Scientist: The target is a protein of the GYD domain superfamily, possibly a single domain of it: MALYVMLTALTSEGRRTLKERPERIKEVNQEVEKMGVKILQQYAVLGPYDFVNILDAPNNEVISKVAVELGSRGTIQTTTLPALPIDDFIQAVKK

The starting design is a 73-residue minibinder: SNLIPVNVELVYRDENGKEHVFSTIVLPAKSVLEALRILLKFAEEALPYAKGKYKEALREFIEASRKAIEELS

Where does it sit?

Colleague: Against the target's helix at N60 to S72 and strand at I76 to P82, near loop residues T11 and G74. The binder's second strand pairs with that strand, and its first helix meets the target helix. All structures and binding effects here are computed and may be mistaken.

Scientist: In the binder's second strand, I25 rests on target A67, while V26 pairs with target T80 and touches L81 and P82. What does I25W+V26S do?

Colleague: The variant is a far poorer predicted binder, with no reliable placement. Tryptophan may crowd the site and serine offers less nonpolar surface, but this pair cannot separate those effects.

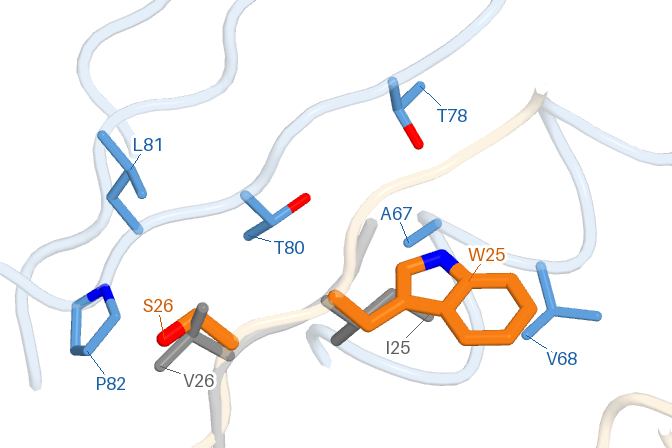
I25W+V26S near target A67, T80, L81 and P82, with old side chains gray, new ones orange and target residues blue. Only one of the repeated predictions is pictured each time, with dashes for its possible hydrogen bonds; the description keeps to bonds found in a majority of the models.

Scientist: And T24A+V26A? T24 makes backbone hydrogen bonds to target T78 and T80 and lies against T79.

Colleague: It is much less likely to bind, by the model, and its position is uncertain. Alanine retains the backbone groups, so the loss probably involves side-chain packing or the preference of beta-branched residues for strands.

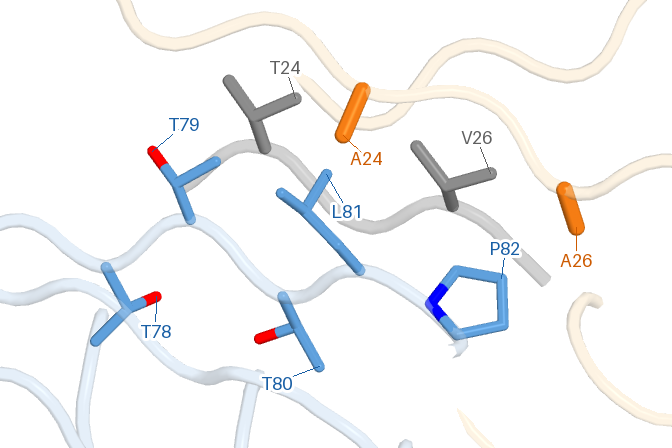
T24A+V26A overlaid on the earlier design's pose, beside target T78 to P82.

Scientist: L58, in the second helix, only grazes target S72. What about L58S?

Colleague: That is predicted to be harmful, leaving no dependable pose. With so little target contact, leucine may mainly support the binder's own fold.

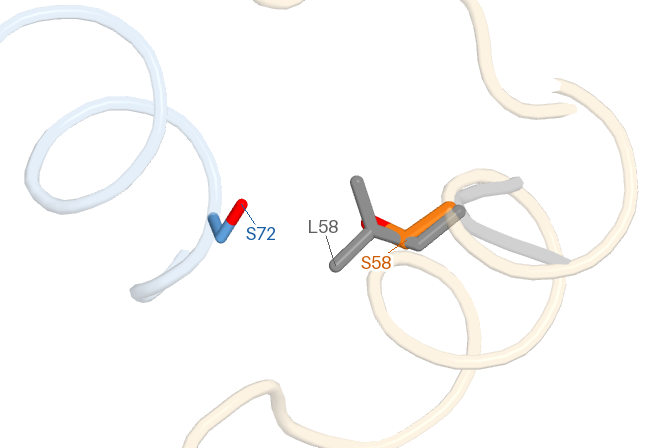
L58S with target S72.

Scientist: Y54 in that helix lies against target S72 and G74. How does Y54S fare?

Colleague: It is expected to be a weaker binder. Serine touches target S72 and hydrogen-bonds to its backbone, as does binder K51, but the G74 contact goes. A longer side chain may be needed to cover that loop.

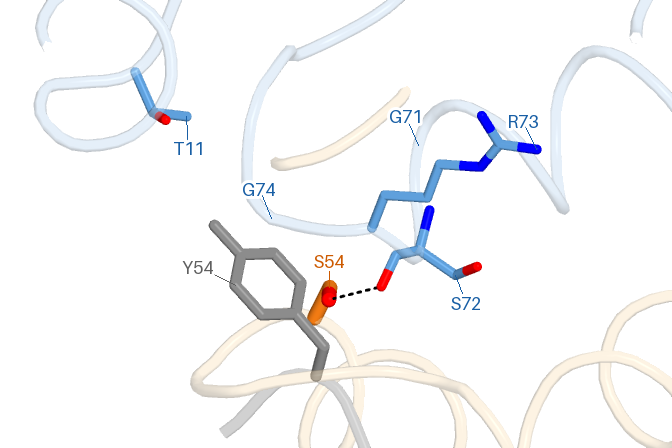
Y54S beside target T11 and G71 to G74.

Scientist: K41, in the first helix, brushes target E61. What happens with K41D?

Colleague: It is predicted to destabilize the complex, and no clear pose emerges. Putting a negative charge near that glutamate plausibly causes repulsion.

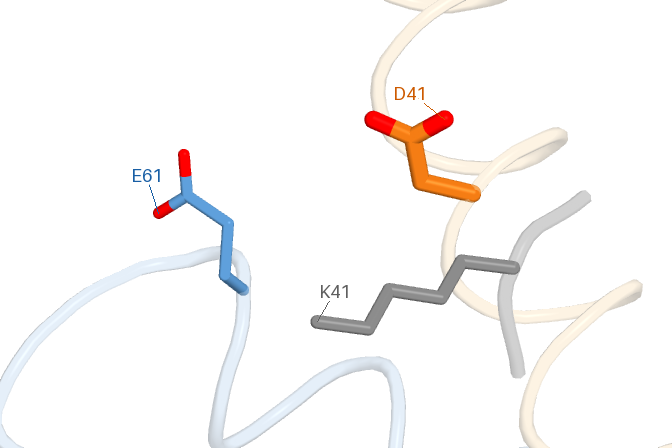
K41D with target E61.

Scientist: Its neighbor F42 packs against target E61, S64, K65 and V68. And F42Y?

Colleague: This is a better predicted binder and becomes the working design. Tyrosine keeps the first three contacts, though not V68. Its hydroxyl may suit these polar surroundings while the ring preserves packing.

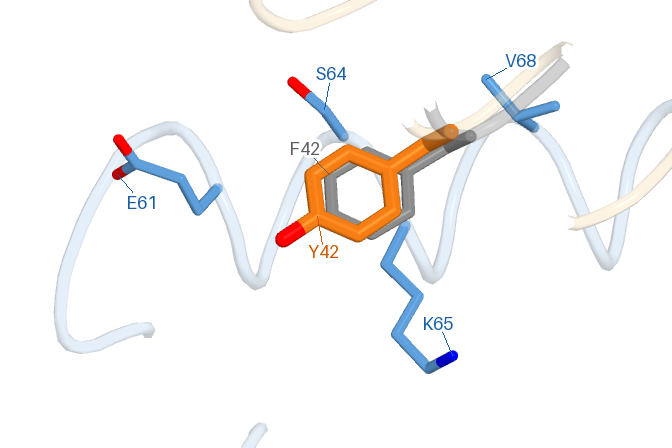
F42Y among target E61, S64, K65 and V68.

Scientist: Binder L27 touches target N60, and binder I38 touches N60 and E61. What about L27N+I38N?

Colleague: The variant is far less likely to bind, by the model, and has no trustworthy placement. Two polar amides probably disrupt a nonpolar patch, although neither mutation is isolated.

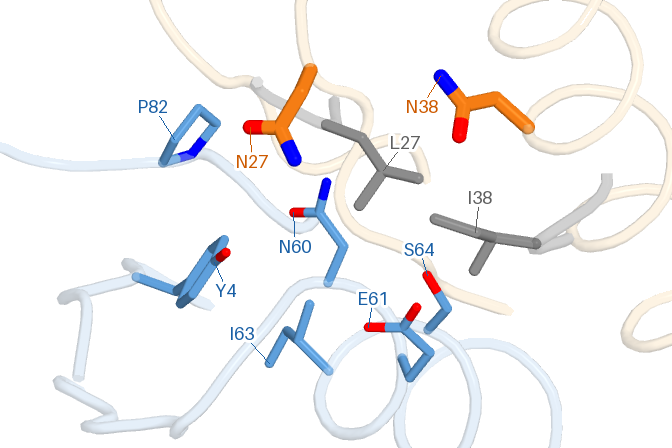
L27N+I38N overlaid on the earlier design's pose, near target N60, E61, I63 and S64.

Scientist: How about A43T+A57G? A43 just reaches target V68, and A57 in the second helix has no lasting target contact.

Colleague: The pair is predicted to be helpful, and both join the working design. T43 packs against target V68, as binder L10 now does, while G57 stays clear. Better coverage of that valine is a plausible reason, but the credit belongs to the pair.

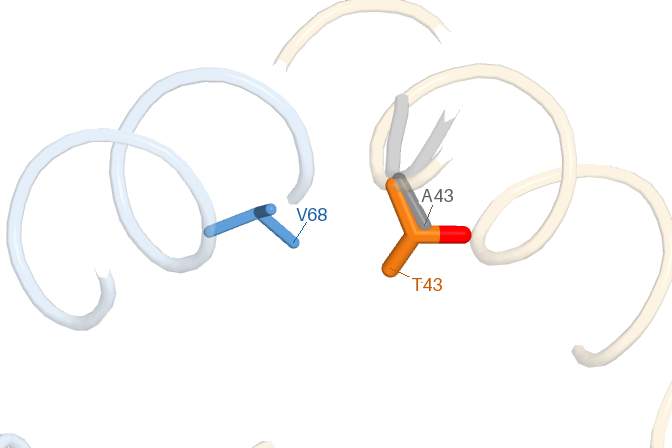
A43T with target V68.

Scientist: What does T24D+L27F do? T24 pairs with the target strand, and L27 rests on target N60.

Colleague: It is expected to be a much weaker binder. Both positions keep their contacts, yet binder I38 leaves target N60, and the working design's salt bridge from binder E45 to target K65 disappears. Aspartate suits strands poorly, and phenylalanine may displace its neighbors; either could matter.

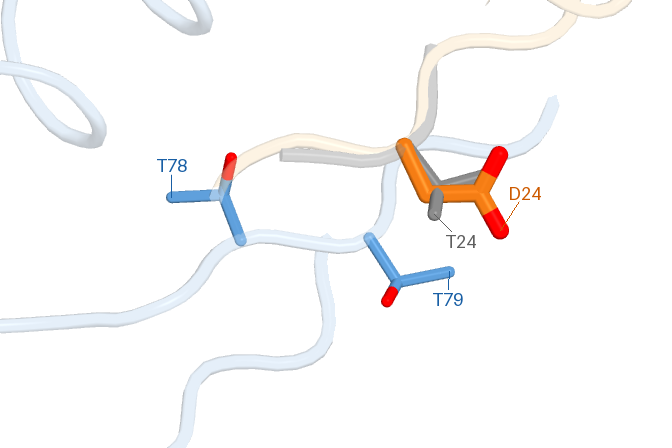
T24D beside target T78 and T79.

Scientist: Binder S65, in the second helix, makes no consistent target contact. And S65A?

Colleague: It is predicted to be harmless, with no real gain, so the working design keeps serine. Alanine also stays away from the target.

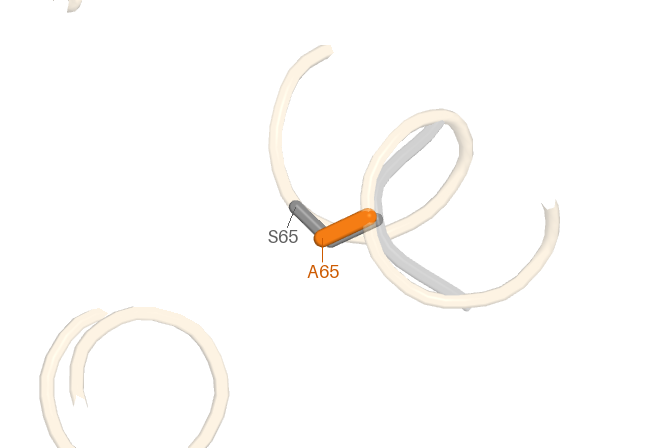
S65A, with no target residue close enough to draw.

Scientist: What about L58V, where leucine skims target S72?

Colleague: That is a far poorer predicted binder. Valine still skims S72 and binder P28 gains packing on target N60, but the I38 contact with N60 and the E45 salt bridge are lost. Together with serine's result, this suggests leucine helps position the binder's helices.

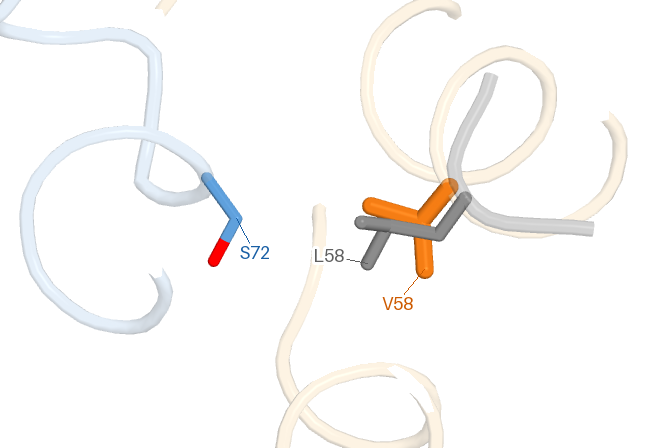
L58V with target S72.

Scientist: L10, in the first strand, touches target V68, and A46, in the first helix, lightly meets V68 and S72. How does L10A+A46I fare?

Colleague: It is predicted to destabilize the complex greatly. I46 packs against target K65, V68 and E69, and binder I25 reaches target S64, but binder positions 10 and 43 both lose V68. Isoleucine may wedge in awkwardly, or removing leucine may hollow the core.

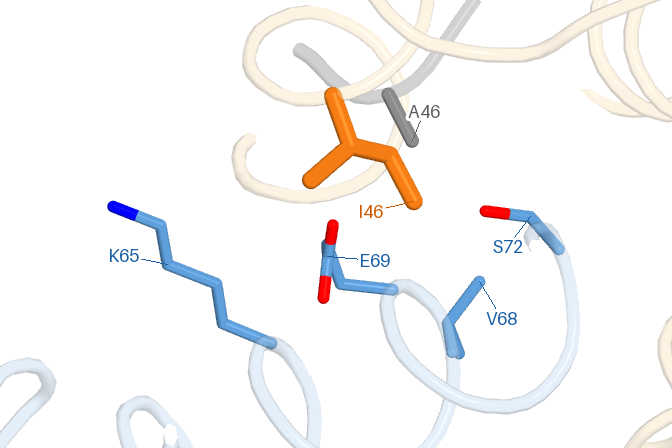
A46I near target K65, V68, E69 and S72.

Scientist: E45 forms that salt bridge with target K65. What does E45D do?

Colleague: The variant is less likely to bind, by the model. Aspartate has no steady target contact; it carries the same charge but, one carbon shorter, probably cannot reach.

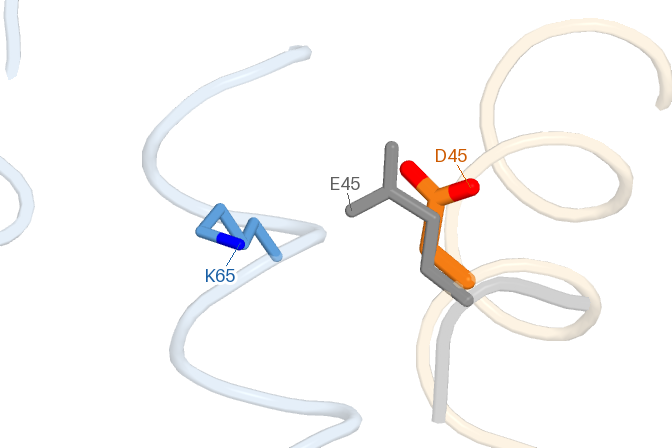
E45D with target K65.

Scientist: In the working design, Y42 hydrogen-bonds to target E61 and packs against E61, S64 and K65, while T43 touches target V68. And Y42W+T43N?

Colleague: It is expected to be a much weaker binder. The packing partners remain and W42 bonds to the backbone of target E61, but the E45 salt bridge breaks. The larger ring may disturb K65, or asparagine may suit the nonpolar V68 poorly.

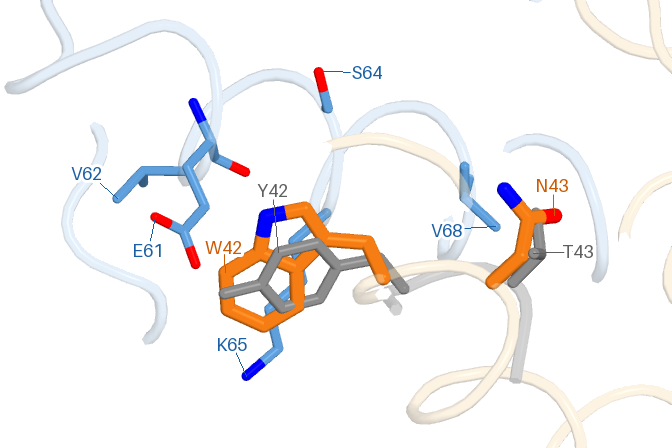
Y42W+T43N near target E61, S64, K65 and V68.

Scientist: What about V26S alone? Valine pairs with target T80 and contacts L81 and P82.

Colleague: It is predicted to be very harmful. Serine keeps the backbone pairing and P82 contact but loses L81. Nonpolar bulk and strand preference seem important here, consistent with both earlier variants that replace this valine.

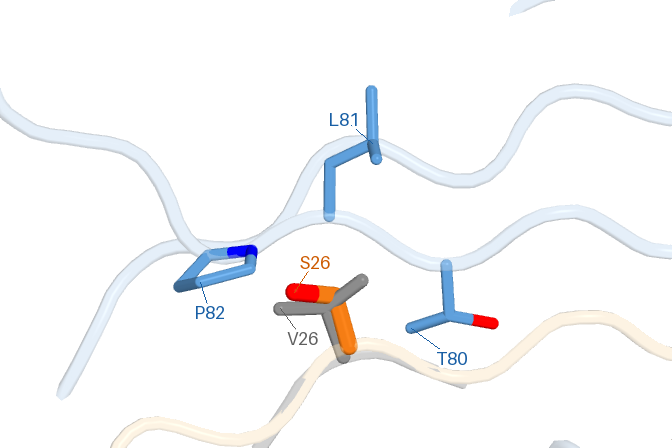
V26S beside target T80, L81 and P82.

Scientist: P28 makes a backbone hydrogen bond to target N60 and touches P82, while L33 in the first helix has no stable target contact. What about P28L+L33K?

Colleague: The pair is predicted to stabilize the complex and enters the working design. L28 keeps proline's contacts, K33 stays off the target, and binder L10 loses target V68. These contacts don't explain the gain, and neither mutation can be credited alone.

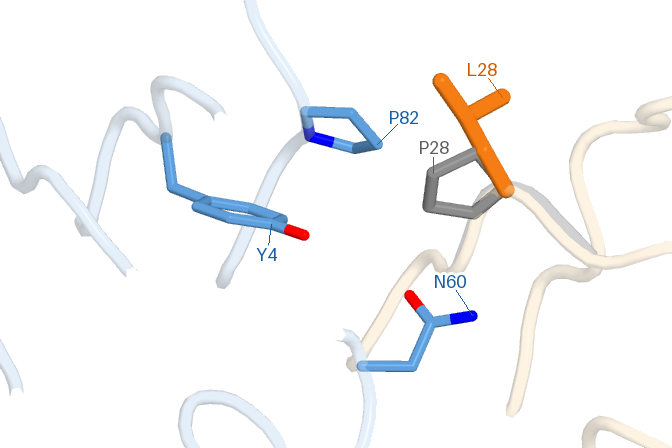
P28L near target Y4, N60 and P82.

Scientist: And E34K+Y54R? E34, in the first helix, grazes target N60, and Y54 now rests on target G74.

Colleague: It is about as likely to bind, by the model, so the working design stands. K34 has no persistent contact, while R54 covers target S72 and G74. Binder L10 regains target V68, and binder K51 bonds to the backbone of target S72 and touches R73. Arginine's length may substitute for tyrosine's, though the two mutations could offset each other.

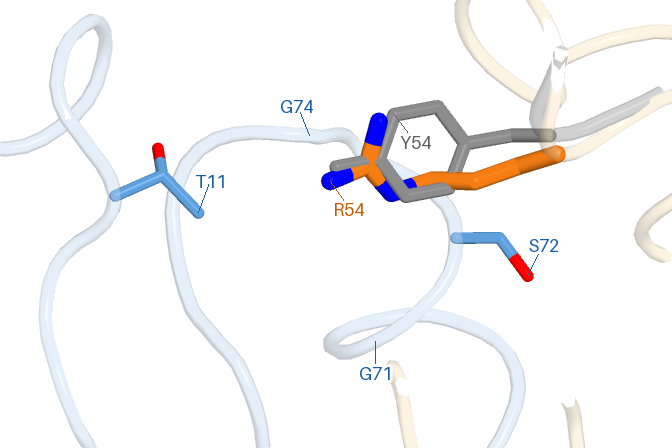
Y54R beside target T11, G71, S72 and G74.

Scientist: Which design comes out best overall?

Colleague: The one carrying P28L+L33K+F42Y+A43T+A57G, a far better predicted binder than the start, with a confidently modelled interface: SNLIPVNVELVYRDENGKEHVFSTIVLLAKSVKEALRILLKYTEEALPYAKGKYKEGLREFIEASRKAIEELS

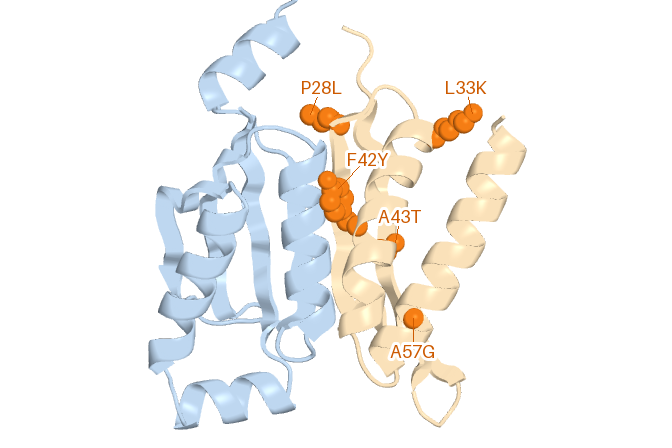
The final complex, target pale blue and binder pale orange, with side chains that differ from the start as orange spheres.

Scientist: So what does this target want from a binder?

Colleague: The predictions favor a binder strand, F22 to L28, running along target T78 to P82, with beta-branched T24 and V26 holding the backbone pairing. The clearest side-chain preference there is nonpolar valine at 26. Hydrophobic I25, L27 and I38 cover target A67, N60 and E61, though their evidence comes from paired mutations.

Against the target helix, they favor tyrosine at 42, glutamate at 45 to reach target K65 and, less certainly, threonine at 43 beside target V68. A long side chain at 54 covers target G74, and leucine at 58 probably supports the fold.

They argue against serine at 26 or 54, aspartate at 41 or 45, and smaller residues at 58. Extra bulk at 25, 27 or 46, or tryptophan at 42, also looks risky, although each comes with a second mutation. Added contacts alone do not make a better predicted binder.